Substitutions in a minibinder against a Bdellovibrionales JAB domain

Target, from a JAB domain-containing protein of Bdellovibrionales: MSTAVCLSNSQLSFKYFQKYIKNDVEEVWVVALNSHKNPLKTQCIFKGTVDCCILHPRDIFRFAYKENASGIIIAHNHPSQYPQPSKEDVLITKKLKKASYFLNLPLIDHIIISATTYFSFADNGWPKNYSSSSSIKIGL

Starting binder, 85 residues: NSPLERAFRGPDGRDRPTPEQERLLRRLQFSLRERAAAGGDEARRDRHINLLFDTLLELTQTMEGNQPARDRILAAVLAEYRALQ

Computed backbone of the complex, before any changes:
């Protein structure tokens, strides 16, 4: 019997994470996905201001491997802020994408959630391919 | 040869680790043994899991041009890691 939610696009991922992320402090959440993009487990990895020195690839990937994930999505929030990534968000995303390649565990998306909108790195381009020629895509 | 060194070398033994890769393979094996030995000691368990994943990332970055060996190493390490959870 499958009651599966399939996180096949950023809008579905945004709705999924809204039930976990509270808009009072910055949190970082990770969902481990099976090969059909169904959630296996969702966990808060960090609470507090995002800093590339605090959020380490090993914490995310040890969780993902424990859950036998085929891929992951990472979400964090900007309470009362526009969802555009900060410089630190870009740096950690670059780090995580590189680690996902070498550890053979796809980072499907990294989304940044504000109260009613979100930013998706998958939709807007990963840091090396971060588009300078297109407008930032903000979803609802 | 350790199981991880055999995984690196592959079925025909053609992939030879460099001295630096040999040190990283030994650190991987050490971290797995120490995780197994930690029992209920949460801080010790976490320390050796962190060493495991830091070392795994470091080793796999040296293997960019050899995906088959990287895949064998990842499979061997993950099998051991999951068995310990």
């Amino acid at each position: 019997m499958s009651t599966a939610v399939c996180l096949s696009n950023s809008q579905l991922s945004f709705k999924y994470f809204q039930k976990y992320i509270k808009n009072d402090v910055e949190e970082v959440w990770v969902v481990a996905l099976n090969s059909h993009k169904n959630p296996l487990k969702t966990q808060c990895i960090f609470k507090g201001t995002v800093d590339c020195c605090i959020l380490h690839p090993r914490d995310i990937f040890r969780f993902a491997y424990k859950e036998n994930a085929s891929g992951i999505i990472i979400a964090h929030n900007h309470p009362s802020q526009y969802p555009q990534p900060s410089k630190e968000d870009v740096l950690i995303t670059k780090k995580l994408k590189k680690a996902s390649y070498f550890l053979n565990l796809p980072l499907i998306d990294h989304i940044i959630i504000s109260a009613t909108t979100y930013f998706s790195f998958a939709d807007n381009g990963w840091p090396k391919n971060y588009s300078s020629s297109s407008s930032i895509k903000i979803g609802l | 040869n350790s199981p991880l060194e055999r995984a690196f070398r592959g079925p025909d033994g053609r992939d030879r680790p460099t001295p630096e890769q040999e040190r990283l393979l030994r650190r991987l094996q050490f971290s797995l043994r120490e995780r197994a030995a930690a029992g209920g000691d949460e801080a010790r368990r976490d320390r050796h899991i962190n060493l495991l994943f830091d070392t795994l990332l470091e080793l796999t970055q040296t293997m960019e041009g050899n995906q088959p060996a990287r895949d064998r190493i990842l499979a061997a390490v993950l099998a051991e890691y999951r068995a310990l959870q």

The site is largely helical, with a basic side (target Arg58 and Arg62) and a hydrophobic stretch (target Phe61, Tyr65, Ala99, Phe102 and Leu103). The binder meets it with helices 3 and 4. Each step modifies the template, the best design so far. All structures and binding effects are computed estimates, still to be confirmed by experiment.

Step 1. L74H+L78V replaces two helix 4 leucines that rest on target Leu103 and Tyr65, respectively. The resulting sequence is predicted to bind much more loosely. No reliable pose emerges; a polar ring and a shorter side chain may cover these hydrophobic residues poorly.

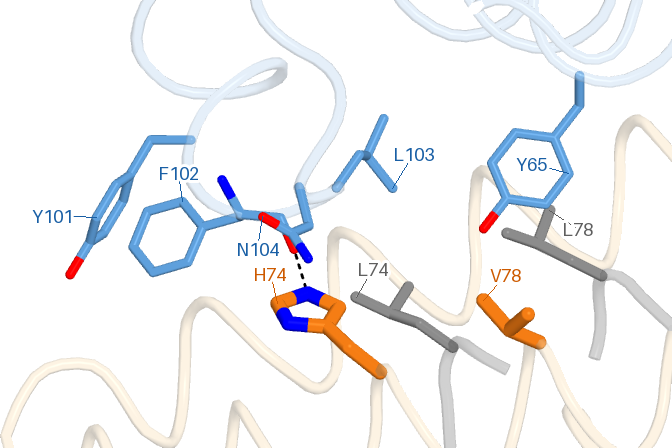
L74H+L78V near target Tyr65 and Leu103, with old side chains gray, new ones orange and target residues blue. Here and below, any dashes link polar atoms that lie close in one sampled model; the text follows the consensus of the predictions, so the two can differ.

Step 2. N50M+D71G alters Asn50, which touches target Arg58 and hydrogen-bonds to Arg62, and Asp71, which grazes target Asn104. The change sharply decreases predicted affinity. The binder cannot be placed with confidence. Methionine gives up the hydrogen-bonding amide and glycine may weaken helix 4, so either could contribute.

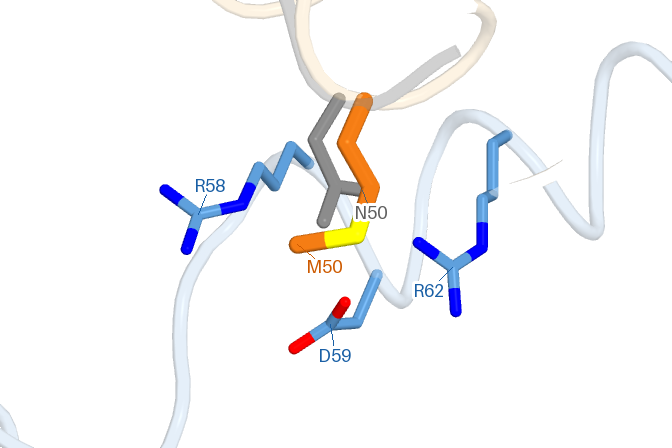
N50M beside target Arg58, Asp59 and Arg62.

Step 3. L57Y+T60V changes helix 3, where Leu57 contacts target Ala99 and Leu103, and Thr60 contacts target Phe102. According to the prediction, this variant binds better, and it becomes the template. Tyr57 keeps the leucine's partners and adds target Arg58, while Val60 stays against Phe102. Binder Asp46, Ile49 and Asn50 trade some arginine contacts for target Lys66. A broader ring and the removal of threonine's hydroxyl plausibly suit this hydrophobic surface, although their effects are not separated.

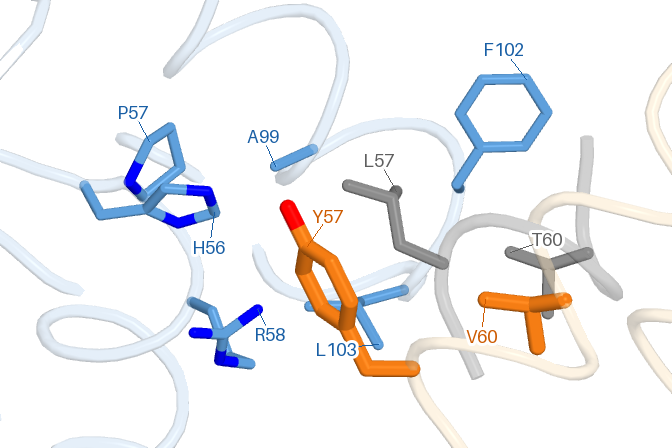
L57Y+T60V with target Arg58, Ala99, Phe102 and Leu103.

Step 4. L56Y+E64L replaces Leu56, now against target Tyr65, and the loop residue Glu64, against target Phe102. With these substitutions, the complex is expected to be far less stable. Its geometry is uncertain, leaving open whether the bulkier ring or the lost charge matters.

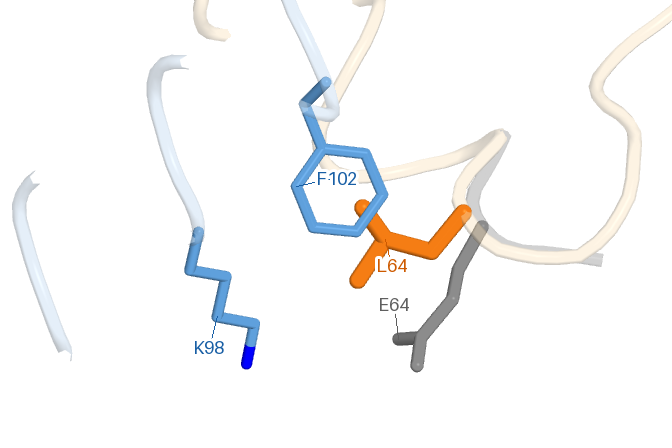
E64L overlaid on the earlier pose, near target Lys98 and Phe102.

Step 5. L52K+Y57V alters Leu52, which has no lasting target contact, and Tyr57, which spans target Arg58, Ala99 and Leu103. When both enter the binder, predicted affinity falls steeply. No dependable pose is found. Valine probably lacks tyrosine's reach, and lysine could disturb the binder's own packing.

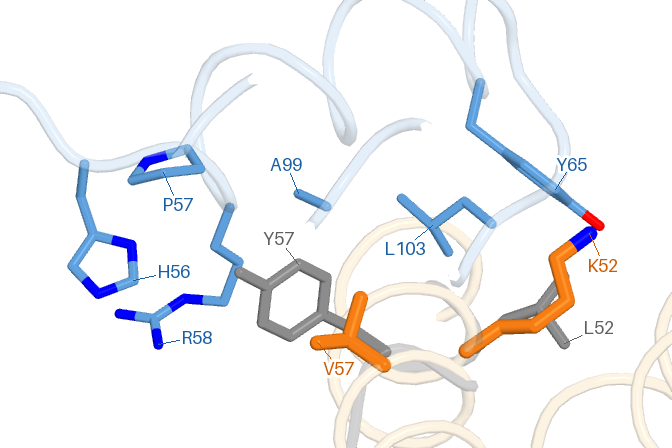
L52K+Y57V overlaid on the earlier pose, with target Arg58, Tyr65, Ala99 and Leu103.

Step 6. L56E+V60I changes the residues lying on target Tyr65 and Phe102, respectively. The sequence containing them is modelled to bind far more loosely. Its placement is unresolved, but a carboxylate on a hydrophobic face is a plausible cost, and isoleucine may also fit less well.

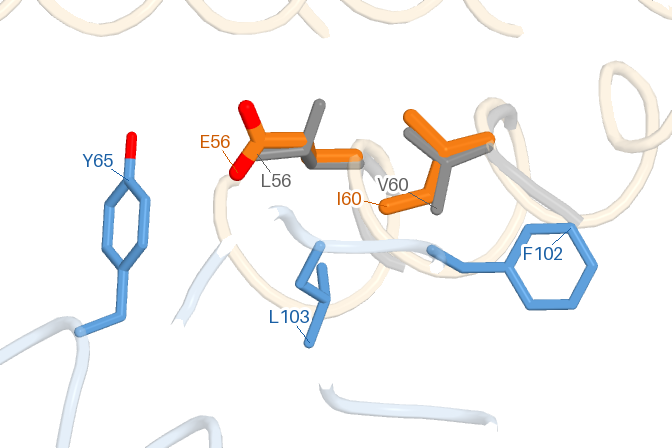
L56E+V60I overlaid on the earlier pose, with target Tyr65, Phe102 and Leu103.

Step 7. A7R+D12N alters Ala7 in helix 1 and Asp12 in a loop, neither in sustained contact with the target. The change increases predicted affinity and is carried forward. The new residues also stay off the target, and binder Arg70 loses a hydrogen bond to the backbone of target Phe102. These contacts do not explain the gain.

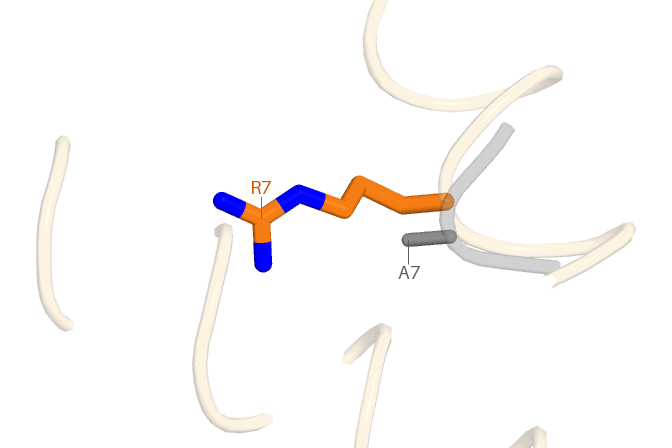
A7R, with no target residue close enough to draw.

Step 8. N50I+L78W replaces Asn50, which now touches target Arg62 and hydrogen-bonds to Lys66, and Leu78, which only brushes target Tyr65 and Asn68. The variant is predicted to bind much worse than the template. Ile50 keeps the Arg62 contact without the hydrogen bond, Trp78 lies on target Tyr65 and Leu105, and binder Arg70 leaves target Tyr101. The added packing may not repay the lost polar contacts.

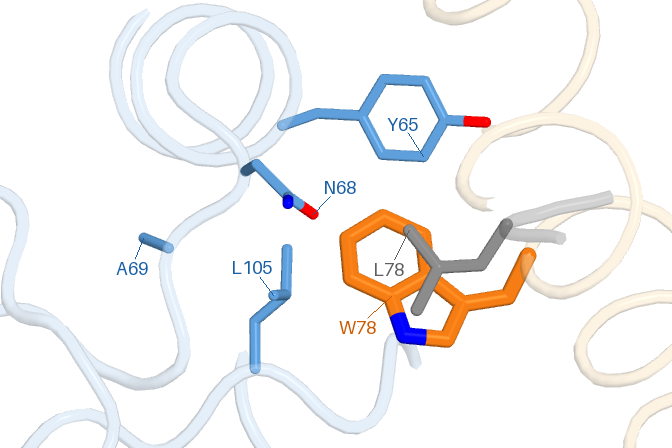
L78W among target Tyr65, Asn68, Ala69 and Leu105.

Step 9. L52V+D54A changes Leu52, now grazing target Tyr65, and Asp54, now salt-bridged to target Arg62. Once the binder acquires both, the modelled complex is far less stable. Val52 makes no lasting contact, Ala54 scarcely reaches target Arg58, and binder Asp46, Ile49 and Asn50 release target Lys66. Removing an acid from this basic patch is the likelier cause.

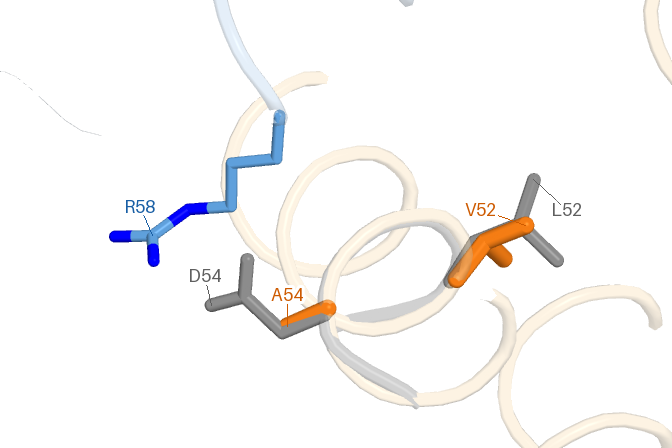
L52V+D54A near target Arg58, with the old binder overlaid on the new pose.

Step 10. L74F+L78Y puts aromatic rings in place of Leu74, on target Leu103, and Leu78, at the edge of target Tyr65 and Asn68. Computed affinity drops sharply. Phe74 retains Leu103, but Tyr78 finds no steady partner. Binder Glu64 gains a salt bridge to target Lys98, while binder Leu56 and Arg70 lose target Tyr65 and Tyr101. The rings may seat helix 4 less well than leucines do.

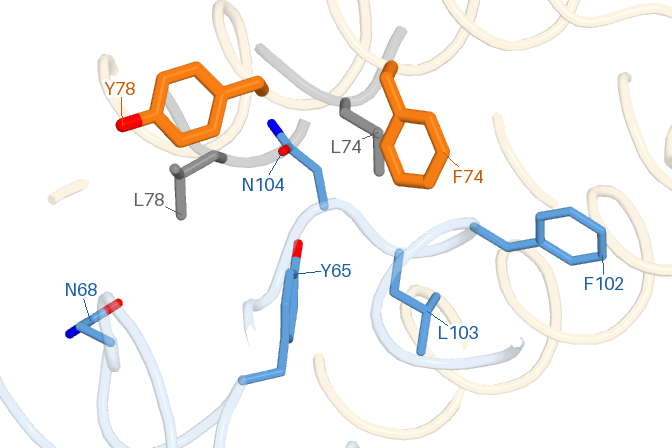
L74F+L78Y with target Tyr65, Asn68, Phe102 and Leu103.

Step 11. R70N+L74Q alters Arg70, which hydrogen-bonds to target Tyr101 and lies against both it and Phe102, along with Leu74, on target Leu103. This sequence is expected to bind much more loosely. No convincing pose results. Like histidine earlier, glutamine brings polarity to position 74, which may be unwelcome beside a leucine.

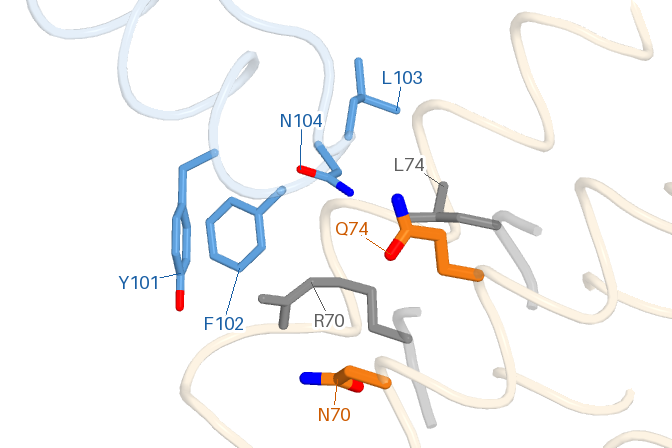
R70N+L74Q overlaid on the earlier pose, with target Tyr101, Phe102 and Leu103.

Step 12. L56Y+Y81M replaces Leu56 and Tyr81, both against target Tyr65; Tyr81 also hydrogen-bonds to the backbone of target Lys66. The change greatly decreases predicted affinity. Tyr56 turns to target Leu103 and bonds to the Phe102 backbone, Met81 keeps only Tyr65, and binder Leu74 loses Leu103. The new ring may displace Leu74, while methionine cannot replace the hydroxyl's bond.

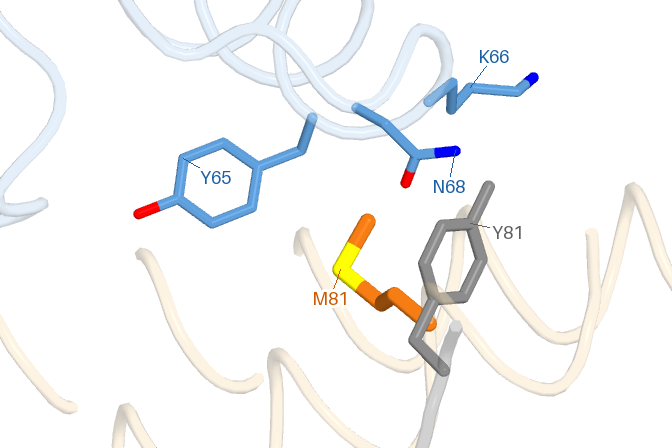
Y81M beside target Tyr65, Lys66 and Asn68.

Step 13. E64Q+V77E changes Glu64, on target Phe102, and Val77, in marginal contact with target Tyr65. By the prediction, the variant binds far worse than the template. Gln64 keeps Phe102 and Glu77 hydrogen-bonds to Tyr65, but binder Leu56 and Arg70 lose target Tyr65 and Tyr101. The new bond may not offset the cost of placing a charge among hydrophobic residues.

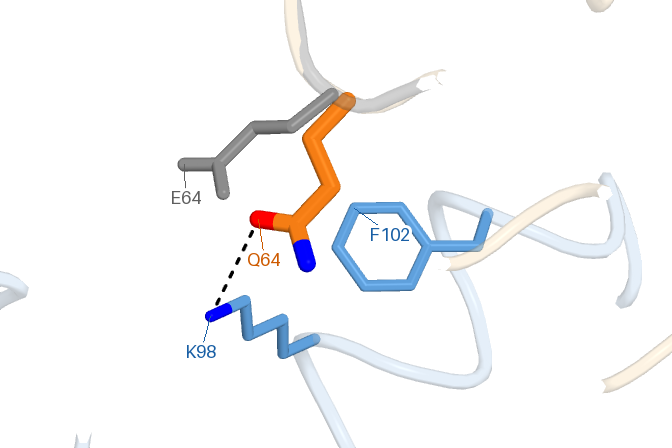
E64Q near target Lys98 and Phe102, with the old binder overlaid on the new pose.

Step 14. R70V+D71A removes two charges from helix 4: Arg70, on target Tyr101 and Phe102, and Asp71, just touching target Asn104. The complex is predicted to be more stable, and this variant becomes the template. Neither new residue holds a target contact, but the pose shifts. Binder Asp46, Ile49 and Asn50 leave target Lys66 and regain their starting contacts with Arg62 and Arg58. The gain may come from this reseating, which suggests that the Arg70 contacts are dispensable.

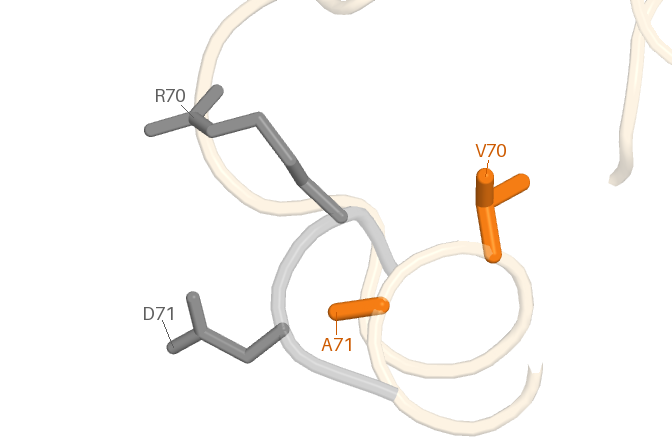
R70V+D71A, with the old binder overlaid on the new pose and no target residue close enough to draw.

Step 15. N50D+Y57L alters Asn50, back on target Arg58 and Arg62, and Tyr57, now against target Pro57, Phe61, Lys95 and Ala99. With both in the binder, predicted affinity falls. Asp50 forms a salt bridge with Arg62. Leu57 touches target Pro57, Arg58 and Phe61 but misses Lys95 and Ala99, and binder Gln61 loses its hydrogen bonds to target Lys95 and Lys98. Leucine's shorter reach may outweigh the new charge pair.

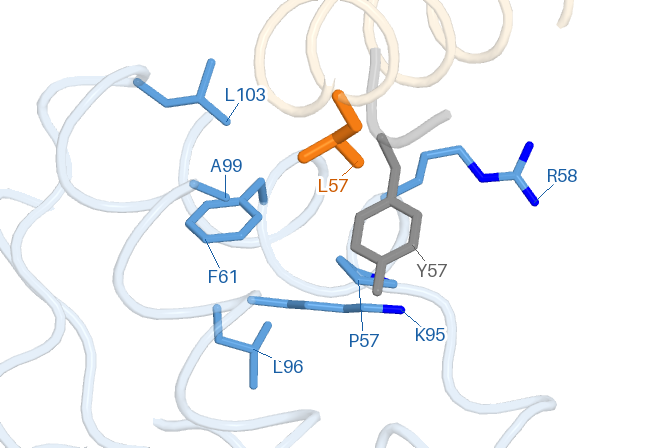
Y57L among target Pro57, Arg58, Phe61, Lys95 and Ala99.

Step 16. L78V+Y81E replaces Leu78, now bridging target Tyr65 and Leu103, and Tyr81, now only skimming Tyr65. The sequence is computed to bind much more loosely. It adopts a different pose, with Val78 out of steady contact and Glu81 hardly reaching Tyr65. Valine is probably too short to bridge the two target residues.

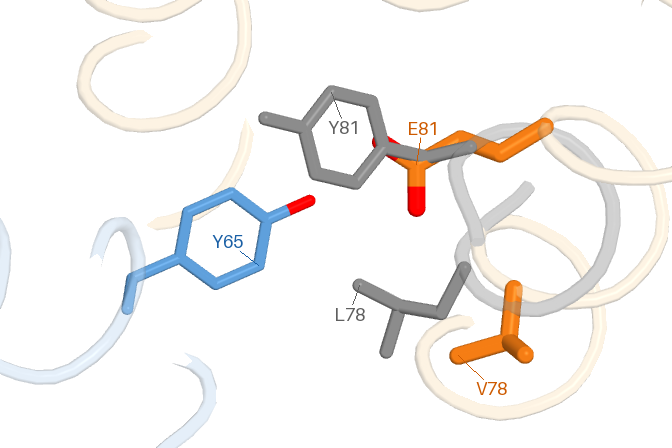
L78V+Y81E near target Tyr65, with the old binder overlaid on the new pose.

Step 17. L56I+Y57E changes Leu56, now on target Leu103, and Tyr57, on target Pro57, Phe61, Lys95 and Ala99. The change strongly decreases expected affinity. Ile56 keeps Leu103, whereas Glu57 touches only target Pro57 and Arg58, bonding to the latter's backbone. Binder Asn50 and Asp54 no longer pack against Arg58, and Val60 leaves Leu103. Glutamate seems a poor replacement for the ring's broad nonpolar surface.

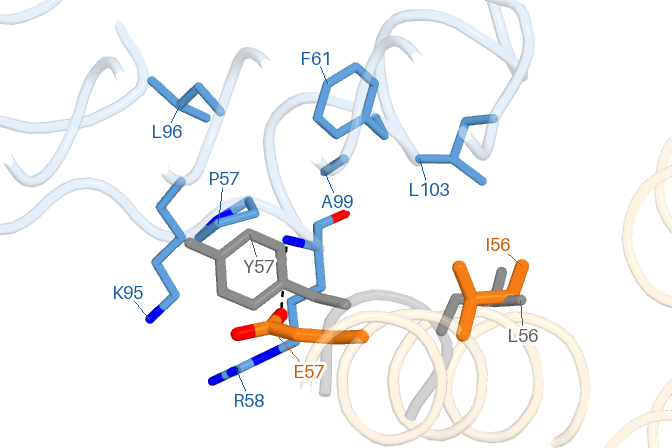
L56I+Y57E with target Pro57, Arg58, Phe61 and Leu103.

Step 18. N50Q+R82Y alters Asn50, on target Arg58 and Arg62, and Arg82, which rests on target Tyr65 and hydrogen-bonds to Asn68. With this pair, the modelled complex is far less stable. No trustworthy pose is obtained, so it is only an inference that the changed reach of these side chains breaks their hydrogen bonds.

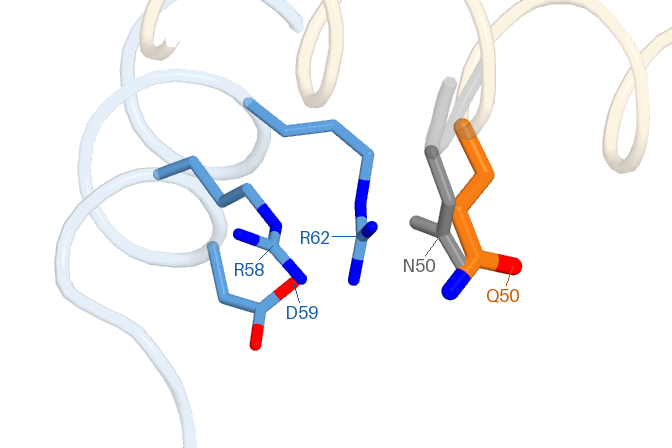
N50Q beside target Arg58, Asp59 and Arg62.

The best design is the template from step 14, carrying A7R+D12N+L57Y+T60V+R70V+D71A. It is predicted to bind far better than the starting binder, with a confidently modelled interface.

Final sequence: NSPLERRFRGPNGRDRPTPEQERLLRRLQFSLRERAAAGGDEARRDRHINLLFDTLYELVQTMEGNQPAVARILAAVLAEYRALQ

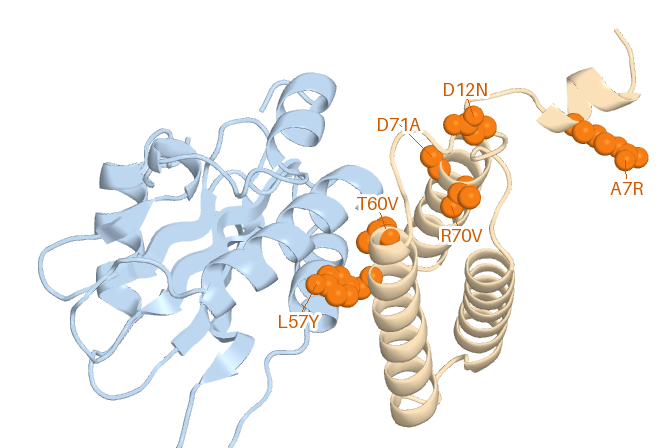
The final complex, with the target pale blue, the binder pale orange and side chains that differ from the start as orange spheres.

Because every step pairs two substitutions, preferences at single positions remain inferences. On the basic side, the predictions favor binder Asp46 and Asp54 opposite target Arg62 and Arg58, with Ile49 packing on Arg62 and the short amide of Asn50 hydrogen-bonding to it. Binder Phe53, never varied, covers both arginines and target Phe61 and Tyr65.

On the hydrophobic side, they favor an aromatic ring at binder position 57, reaching target Pro57, Phe61, Lys95 and Ala99, and a compact nonpolar residue at position 60. Leucines at binder positions 56, 74 and 78 together cover target Tyr65, Phe102 and Leu103. At the rim, binder Gln61 and Met63 hydrogen-bond to target Lys95 or Lys98, and binder Arg82 to target Asn68. Small uncharged residues suit binder positions 70 and 71, though the variants with asparagine at 70 or glycine at 71 fare badly.

The predictions disfavor shrinking or charging Tyr57, removing the Asp54 acid, replacing Asn50, and exchanging the three leucines for polar, aromatic or β-branched residues.